Student: A tyrosine on a strand stands out at this site on an acetyltransferase from Caldisphaera, with loops and hydrophobic side chains around it.

The target is: MFDTGMIVRKANKNDLQGLSELIYRFYAFNEEFDSSWAISPNAREEANKMAENMINDPNINVYVAVYDNLLIGYIKSITNENPLLINNKIEIIKELYVKPQMRRSGIASLLIQKLSEEISKKGVKYIAVEFPVQNWIATDLYKKLGFRPYSTTYIKEV

The starting minibinder, our first parent sequence, is: MTFKELHKMLVKMRKITAKMIRKEPDHEDIGQLFGRIFKLHLAVNKQDPKKLPKIEKQTKEAYKIYKKLAKEVGIDADDDDDDN

This is the structural model for those sequences.
């Protein structure tokens, strides 16, 4: 009933500056978990381009958490489709970031919940997530939220 | 204090703490306060009378931290906007 000051909504063009900063922080944070995630010297500029591209791409779902007009977190997902399967659409969370000072306050869960509600309206039954395997923070979060191991990707330097 | 009174207190702290964040965006204690205020908003919204004394205690503790941090960053924590 009372206003908490938290709004979870679809990202729009007015979010570009804040979203770009969160994207940069997402990649900088994940760099710590695997050397193949080393960020580019141009990462700040590329984050600006990515923020613009993902808001404009209809195949990308982007939701933001806004607390008293401050952009504090975002979730980015894509819908994978494989018509050879009975459940032929799976939503994949590609990026989820909440400012470190705001963690453990349920904001990540609100972002995932908002995404889940919206994709359920479109008949998507499964939601999955991808993250560096050594990111124990993400592992702990998603296990607590009921995610189970689904698939694996192996990497090899050539 | 009533849930309505606690809510008003949390709204004031929320808005001013957001100003502190804009002034010092990397300040860890200000960020932690912001998150604590949010959790208290959620607790107040449950309207559970058994939890009221605990919520009141936690809100008053957050208020002390809020006053300290506002002073540290040079923002008036006692701005009483009832006079707007």
């Amino acid at each position: 009933m009372f206003d908490t000051g938290m709004i979870v909504r679809k990202a729009n063009k007015n979010d570009l500056q804040g979203l770009s900063e969160l994207i940069y922080r997402f990649y900088a944070f994940n760099e710590e978990f695997d050397s193949s995630w080393a960020i580019s010297p141009n990462a700040r500029e590329e984050a600006n381009k990515m923020a613009e591209n993902m808001i404009n791409d209809p195949n990308i779902n982007v939701y933001v958490a806004v607390y008293d007009n401050l952009l504090i977190g975002y979730i980015k997902s894509i819908t994978n489709e494989n018509p050879l399967l009975i459940n032929n659409k799976i939503e994949i969370i590609k990026e989820l970031y909440v400012k470190p000072q705001m963690r453990r306050s349920g904001i990540a869960s609100l972002l995932i919940q908002k995404l889940s509600e919206e994709i359920s309206k479109k008949g998507v039954k499964y939601i999955a997530v991808e993250f560096p395997v050594q990111n124990w923070i993400a592992t702990d979060l998603y296990k607590k939220l009921g995610f189970r191991p689904y698939s694996t990707t192996y990497i090899k330097e050539v | 204090m009533t849930f309505k009174e606690l809510h008003k207190m949390l709204v004031k702290m929320r808005k001013i703490t957001a100003k502190m964040i804009r002034k010092e965006p990397d300040h860890e204690d200000i960020g932690q306060l912001f998150g604590r205020i949010f959790k208290l908003h959620l607790a107040v919204n449950k309207q559970d009378p058994k939890k009221l004394p605990k919520i009141e205690k936690q809100t008053k503790e957050a208020y002390k931290i809020y006053k300290k941090l506002a002073k540290e960053v040079g923002i008036d924590a006692d701005d009483d906007d009832d006079d707007n």

Tutor: Its first two helices face that tyrosine, the target's Y67, and its surroundings. Every structure and outcome here comes from prediction, not from an assay.

Student: Briefly, what does R22K+D26S+H27Y do to binding?

Tutor: It greatly impairs predicted binding, leaving no reliable pose. In the parent sequence, R22 hydrogen-bonds to the target's D68 backbone and D26 forms a salt bridge with target R25. Serine cannot keep that charge pair, which may contribute.

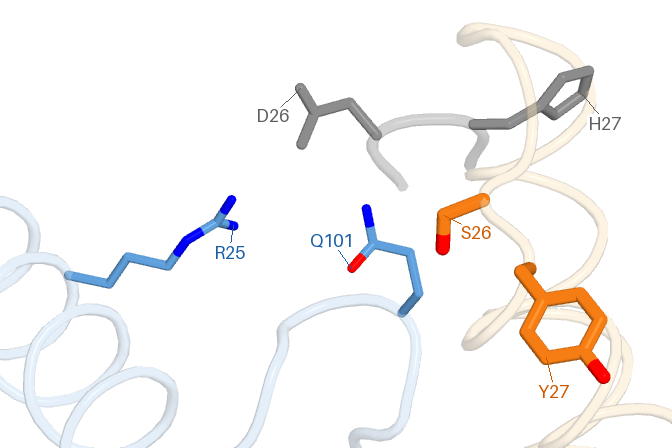
H27Y and D26S overlaid on the parent pose near R25 and Q101, with old side chains gray, new ones orange and target residues blue. Each close-up shows one of several predicted models, with close polar atoms joined by dashes; only those that persist from model to model count as bonds in the text.

Student: Does binding rise after K4R+I21H+N45Y?

Tutor: No, it is predicted to fall sharply, and the pose becomes uncertain. Binder I21 lies against target L70, and N45 hydrogen-bonds to the target's F2 backbone. Polar histidine and bulky tyrosine may suit those spots poorly.

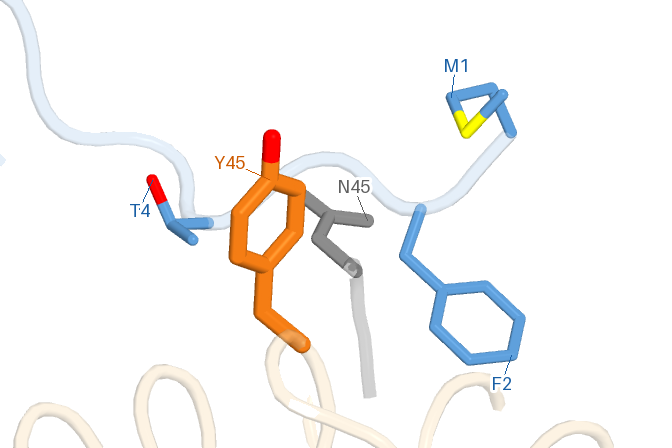
N45Y beside target M1, F2 and T4.

Student: Is I16V+F34M+I65T worth synthesizing for tighter binding?

Tutor: Probably not; predicted binding looks unchanged. Binder positions 16 and 65 make no lasting target contact. M34 keeps the phenylalanine's contacts with target Y67 and M102 but loses L70, so a ring seems optional there.

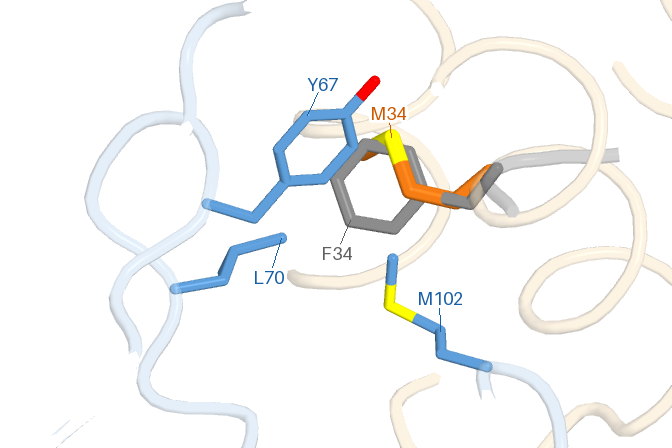
F34M with target Y67, L70 and M102.

Student: How does F34K+K39Q+Q47V affect the bound state?

Tutor: The modelled bound state is strongly destabilised, with no dependable pose. Lysine at 34 would bring a charge into the target's hydrophobic Y67, L70 and M102 patch, a plausible cost. Binder K39, which rests against target S105, also changes.

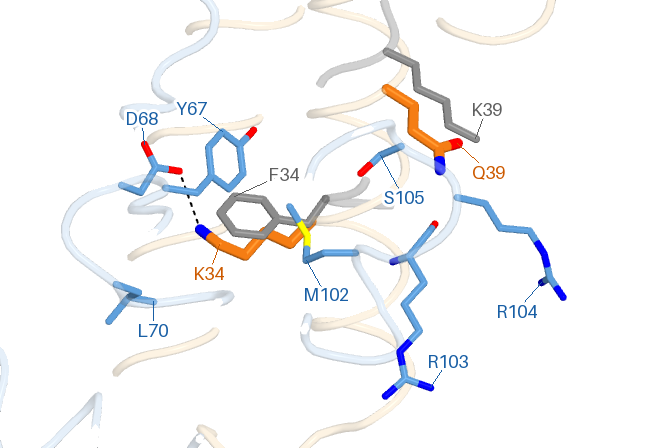
F34K and K39Q near target Y67, L70, M102 and S105.

Student: Is F3V+L42I expected to increase affinity?

Tutor: No, a decrease is expected, and the pose is doubtful. Binder F3 and L42 only graze target F2 and T4, so contacts explain little. Beta-branched replacements might weaken the helices.

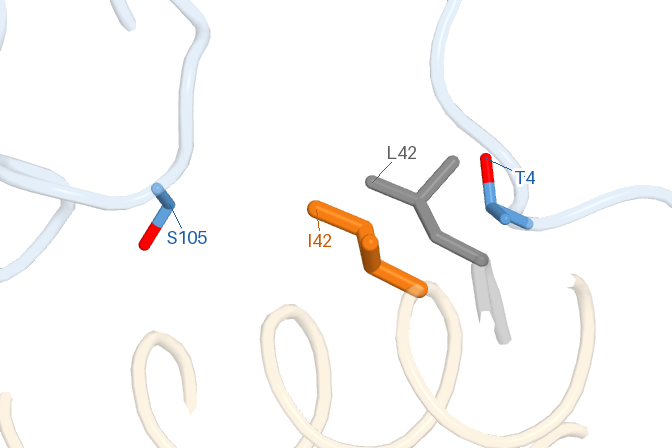
L42I near target T4 and S105.

Student: What about F34L+H41K+N45Y?

Tutor: It badly impairs predicted binding, and no pose is convincing. The swaps alter binder contacts with target Y67, T4 and F2 at once. N45Y has now appeared in two large losses, though never alone.

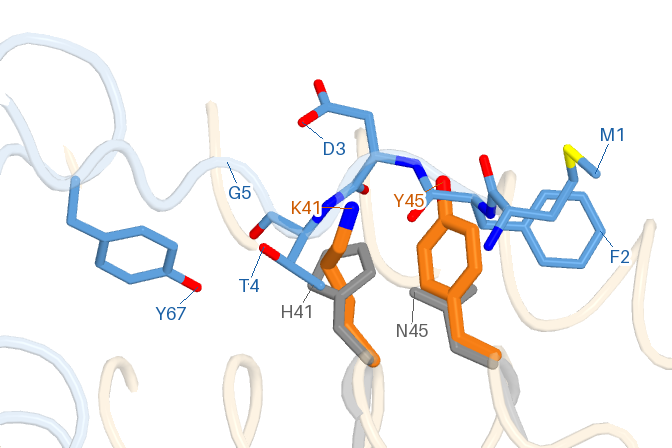
N45Y and H41K overlaid on the parent pose near target F2, T4 and Y67.

Student: Does binding rise after E28N+G31A?

Tutor: No, it stays flat in the prediction. Both positions previously just brushed target Q101; now N28 hydrogen-bonds to it and A31 rests against it. Binder D26 loses its salt bridge to target R25, perhaps offsetting those gains.

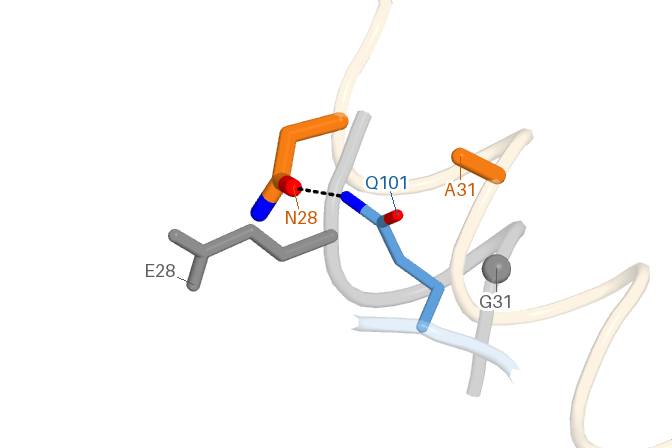
G31A and E28N beside target Q101.

Student: Would R14W+K39I+N45L be worth making?

Tutor: No, it is predicted to bind far worse, with its placement unresolved. Binder R14 pairs with target D3 and D68, and both R14 and N45 hydrogen-bond to the target's backbone. Hydrophobic replacements may crowd these polar groups without satisfying them.

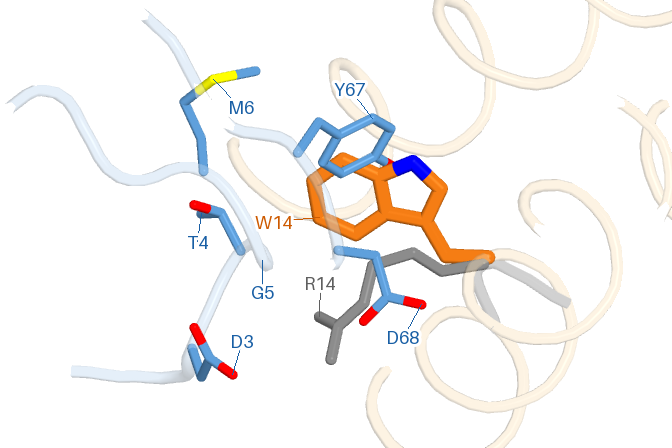
R14W overlaid on the parent pose near target D3, T4, Y67 and D68.

Student: How would you characterise F3N+E28D?

Tutor: The modelled bound state is essentially unaltered. Before and after, binder position 3 only skims target F2, and position 28 skims target Q101. Such edge positions seem to have some latitude.

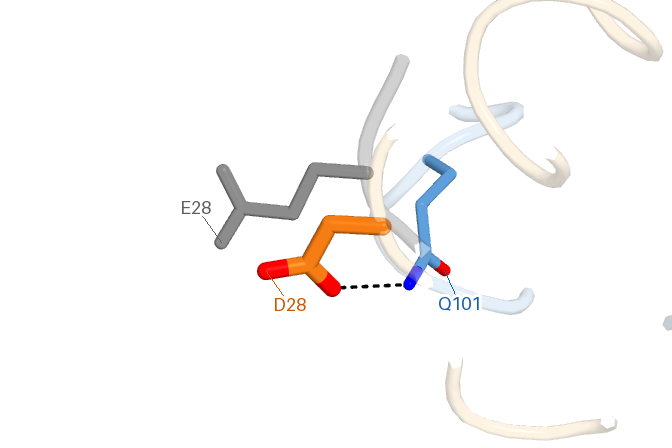
E28D near target Q101.

Student: Should I21R+R22H+F38M raise affinity?

Tutor: No, a large decrease is expected, without a trustworthy pose. Binder F38 nestles among target T4, M6, Y67, S105 and I107, a space flexible methionine may fill less well. The other swaps also disturb the binder's cover over target L70.

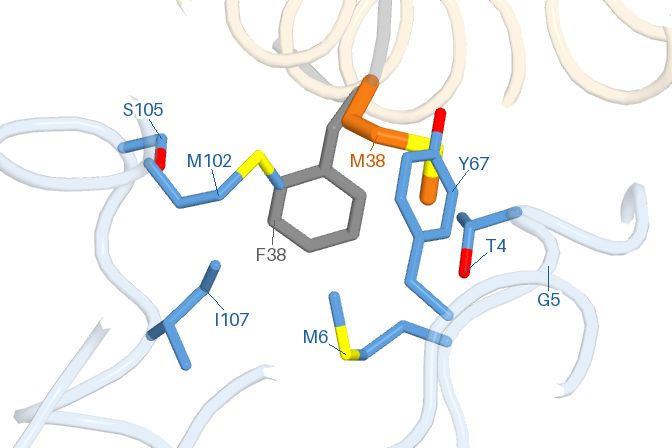
F38M overlaid on the parent pose among target T4, M6, Y67, S105 and I107.

Student: Briefly, K15R+Q32H+Q47Y and binding?

Tutor: It impairs predicted binding and leaves the pose in doubt. The original residues make only glancing contact with target D68, Q101 and F2, respectively, so the contacts do not explain this.

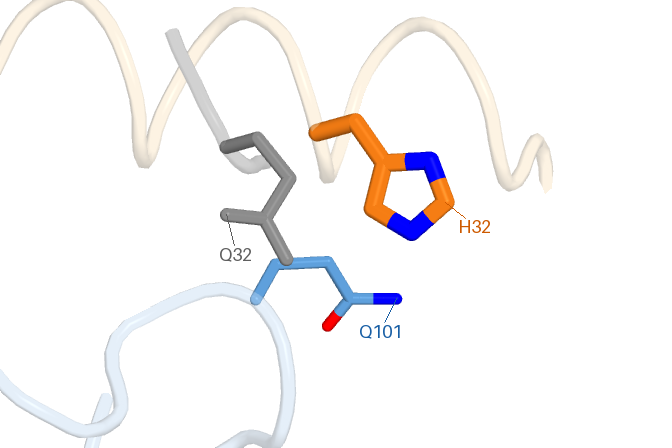
Q32H near target Q101.

Student: Does binding go up with F3Y+A18H+R22Q?

Tutor: No, predicted binding stays level. Q22 gives up the arginine's contacts with target D68 and L70, but H18 reaches both, hydrogen-bonding to the D68 side chain and backbone. That looks like compensation, although binder R14 and D26 also lose salt bridges to target D3 and R25.

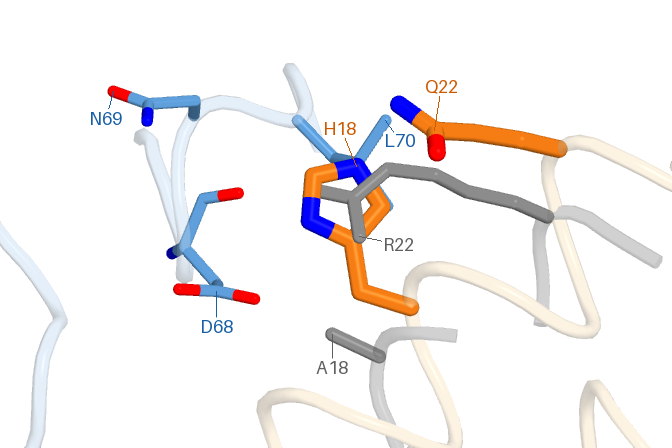
A18H and R22Q beside target D68, N69 and L70.

Student: Is R22Q+D26K+V44P worth synthesizing?

Tutor: No, it is predicted to bind worse, with no settled pose. R22Q now lacks H18's possible support, K26 would face the like charge of target R25, and proline could distort the helix where V44 meets target F2. Any could matter.

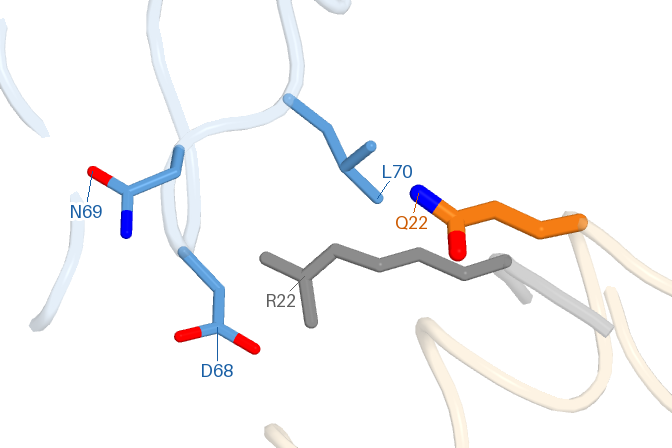
R22Q near target D68, N69 and L70.

Student: What does H7R+A18L+E28S do to the bound state?

Tutor: The modelled bound state is destabilised and its geometry uncertain. Binder H7 leans on target F2 and D3, and arginine may fit there less well. Leucine at 18 adds bulk near target D68 without histidine's hydrogen bonds. Neither explanation is tested separately.

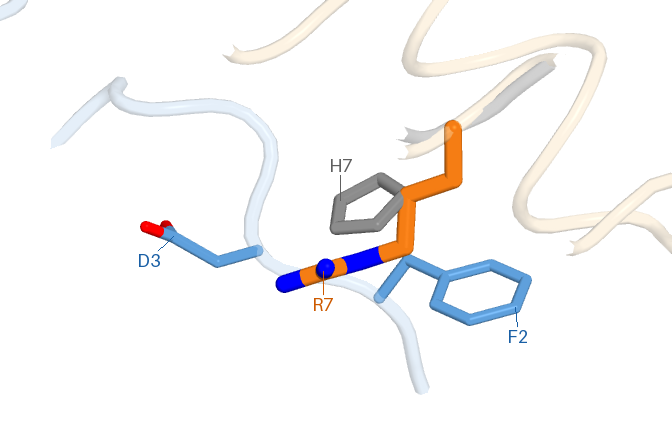
H7R overlaid on the parent pose beside target F2 and D3.

Student: Is G31N+F38Y+D80A expected to increase affinity?

Tutor: Yes, a large increase is expected, and this becomes the parent sequence. Y38 keeps the phenylalanine's contacts and adds target M102. Where glycine offered little, N31 hydrogen-bonds to target K99 and lies against Q101, which binder E28 now hydrogen-bonds to as well. Binder R14 loses its salt bridge with target D3, and position 80 remains out of contact. The fuller fit around positions 31 and 38 plausibly helps, but the credit cannot be divided.

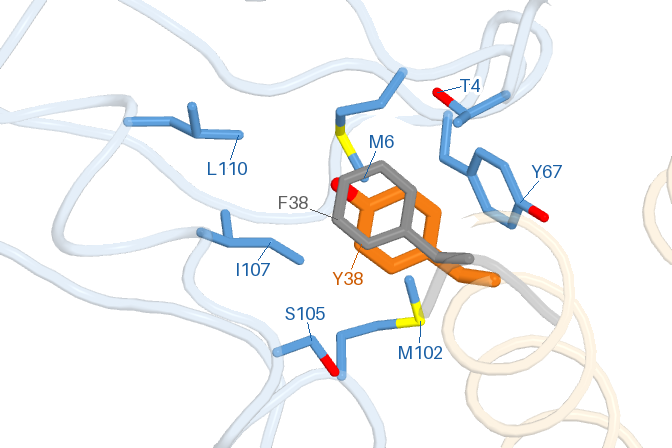
F38Y among target T4, M6, Y67, M102, S105 and I107.

Student: And F3Y+R14A+K15E?

Tutor: No real effect on predicted binding. A14 still touches target Y67 but loses the D68 salt bridge and T4 backbone bond, while E15 stays peripheral. Y3 settles against target F2, and binder H7 and H41 gain hydrogen bonds to the target's backbone, perhaps compensating. R14 thus looks dispensable here, and charge loss alone may not explain the R14W trial.

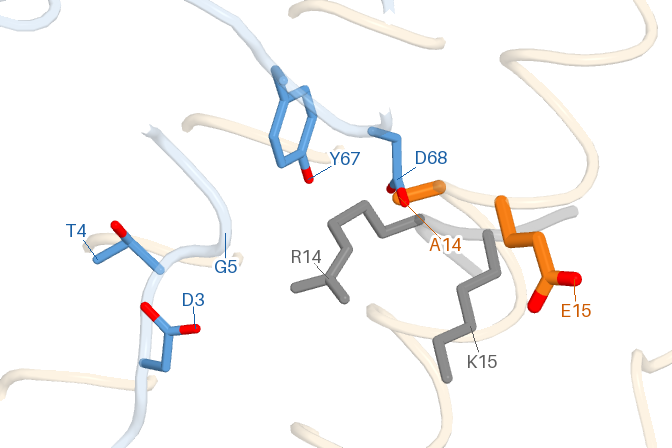
R14A and K15E near target T4, Y67 and D68.

Student: Does binding rise after I21V+F34L+N45Q?

Tutor: Yes, it is predicted to rise, and all three swaps carry forward. V21 keeps contact with target L70. L34 keeps target Y67 and trades L70 for M102. Q45 retains the hydrogen bond to the target's F2 backbone, and binder F3 and Q47 close in on F2. Each swap preserves its position's hydrophobic or amide character. The earlier loss involving F34L may therefore reflect its companion swaps or the different parent sequence.

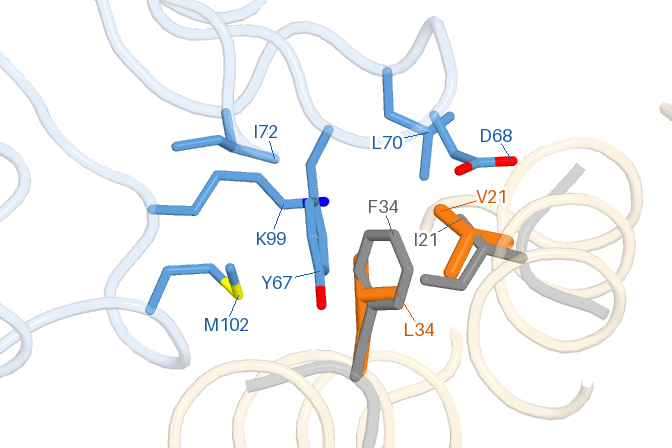
F34L and I21V with target Y67, L70 and M102.

Student: Is I16V+K39R worth making for tighter binding?

Tutor: Yes, likely worth it: predicted binding improves, making this the parent sequence. K39 only skirted the target's R103 to S105 loop, whereas R39 hydrogen-bonds to the target's Q101 backbone. V16 stays off the interface and appeared in a neutral trial, so arginine is the likelier contributor, though it is not isolated.

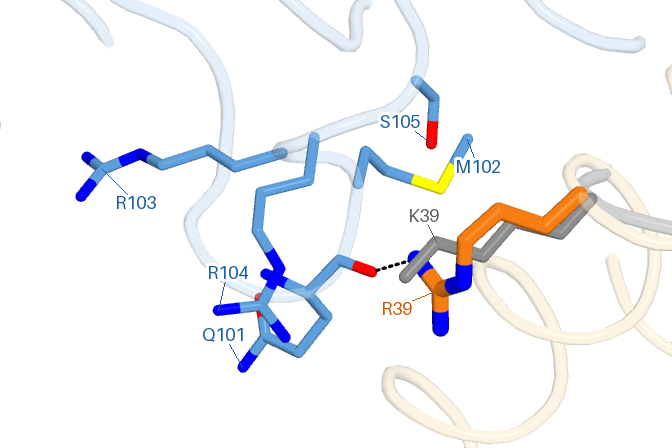
K39R near target Q101, R103, R104 and S105.

Student: Which design comes out best overall?

Tutor: That one, with a confidently modelled interface and far better predicted binding than the start. It carries I16V+I21V+G31N+F34L+F38Y+K39R+N45Q+D80A.

Its sequence is: MTFKELHKMLVKMRKVTAKMVRKEPDHEDINQLLGRIYRLHLAVQKQDPKKLPKIEKQTKEAYKIYKKLAKEVGIDADDADDDN

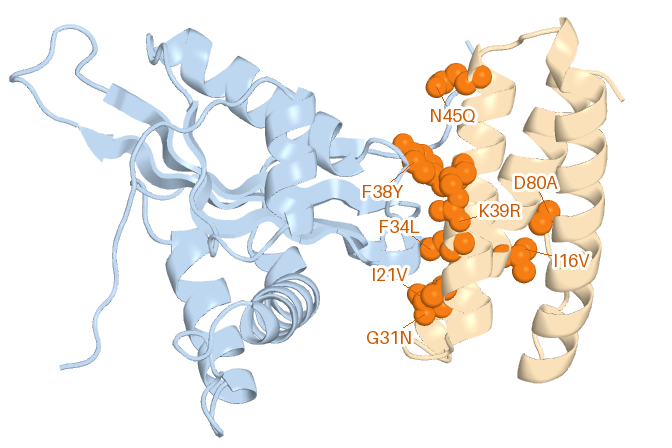
The final complex, with the target pale blue, the binder pale orange and side chains that differ from the start as orange spheres.

Student: So what does this target want from a binder?

Tutor: The predictions favor a hydrophobic centre with polar edges. At the centre, they favor an aromatic residue at binder position 38, tyrosine in the best design, among target M6, Y67, M102 and I107. Nonpolar side chains suit position 34, against target Y67 and M102, and position 21, against target L70.

Around these, they favor an amide at binder 45 for the target's F2 backbone, and hydrogen-bonding residues such as E28, N31 and R39 toward target K99 and Q101. The target's D68 backbone seems to want a donor, from binder R22 or H18. The salt bridges from binder R14 and D26 remain in the best design but appear negotiable.

They disfavor charged or polar residues at binder 21 and 34, losing the ring at 38, tryptophan at 14, and tyrosine or leucine at 45. Those swaps all came in combinations, so each warning is an inference.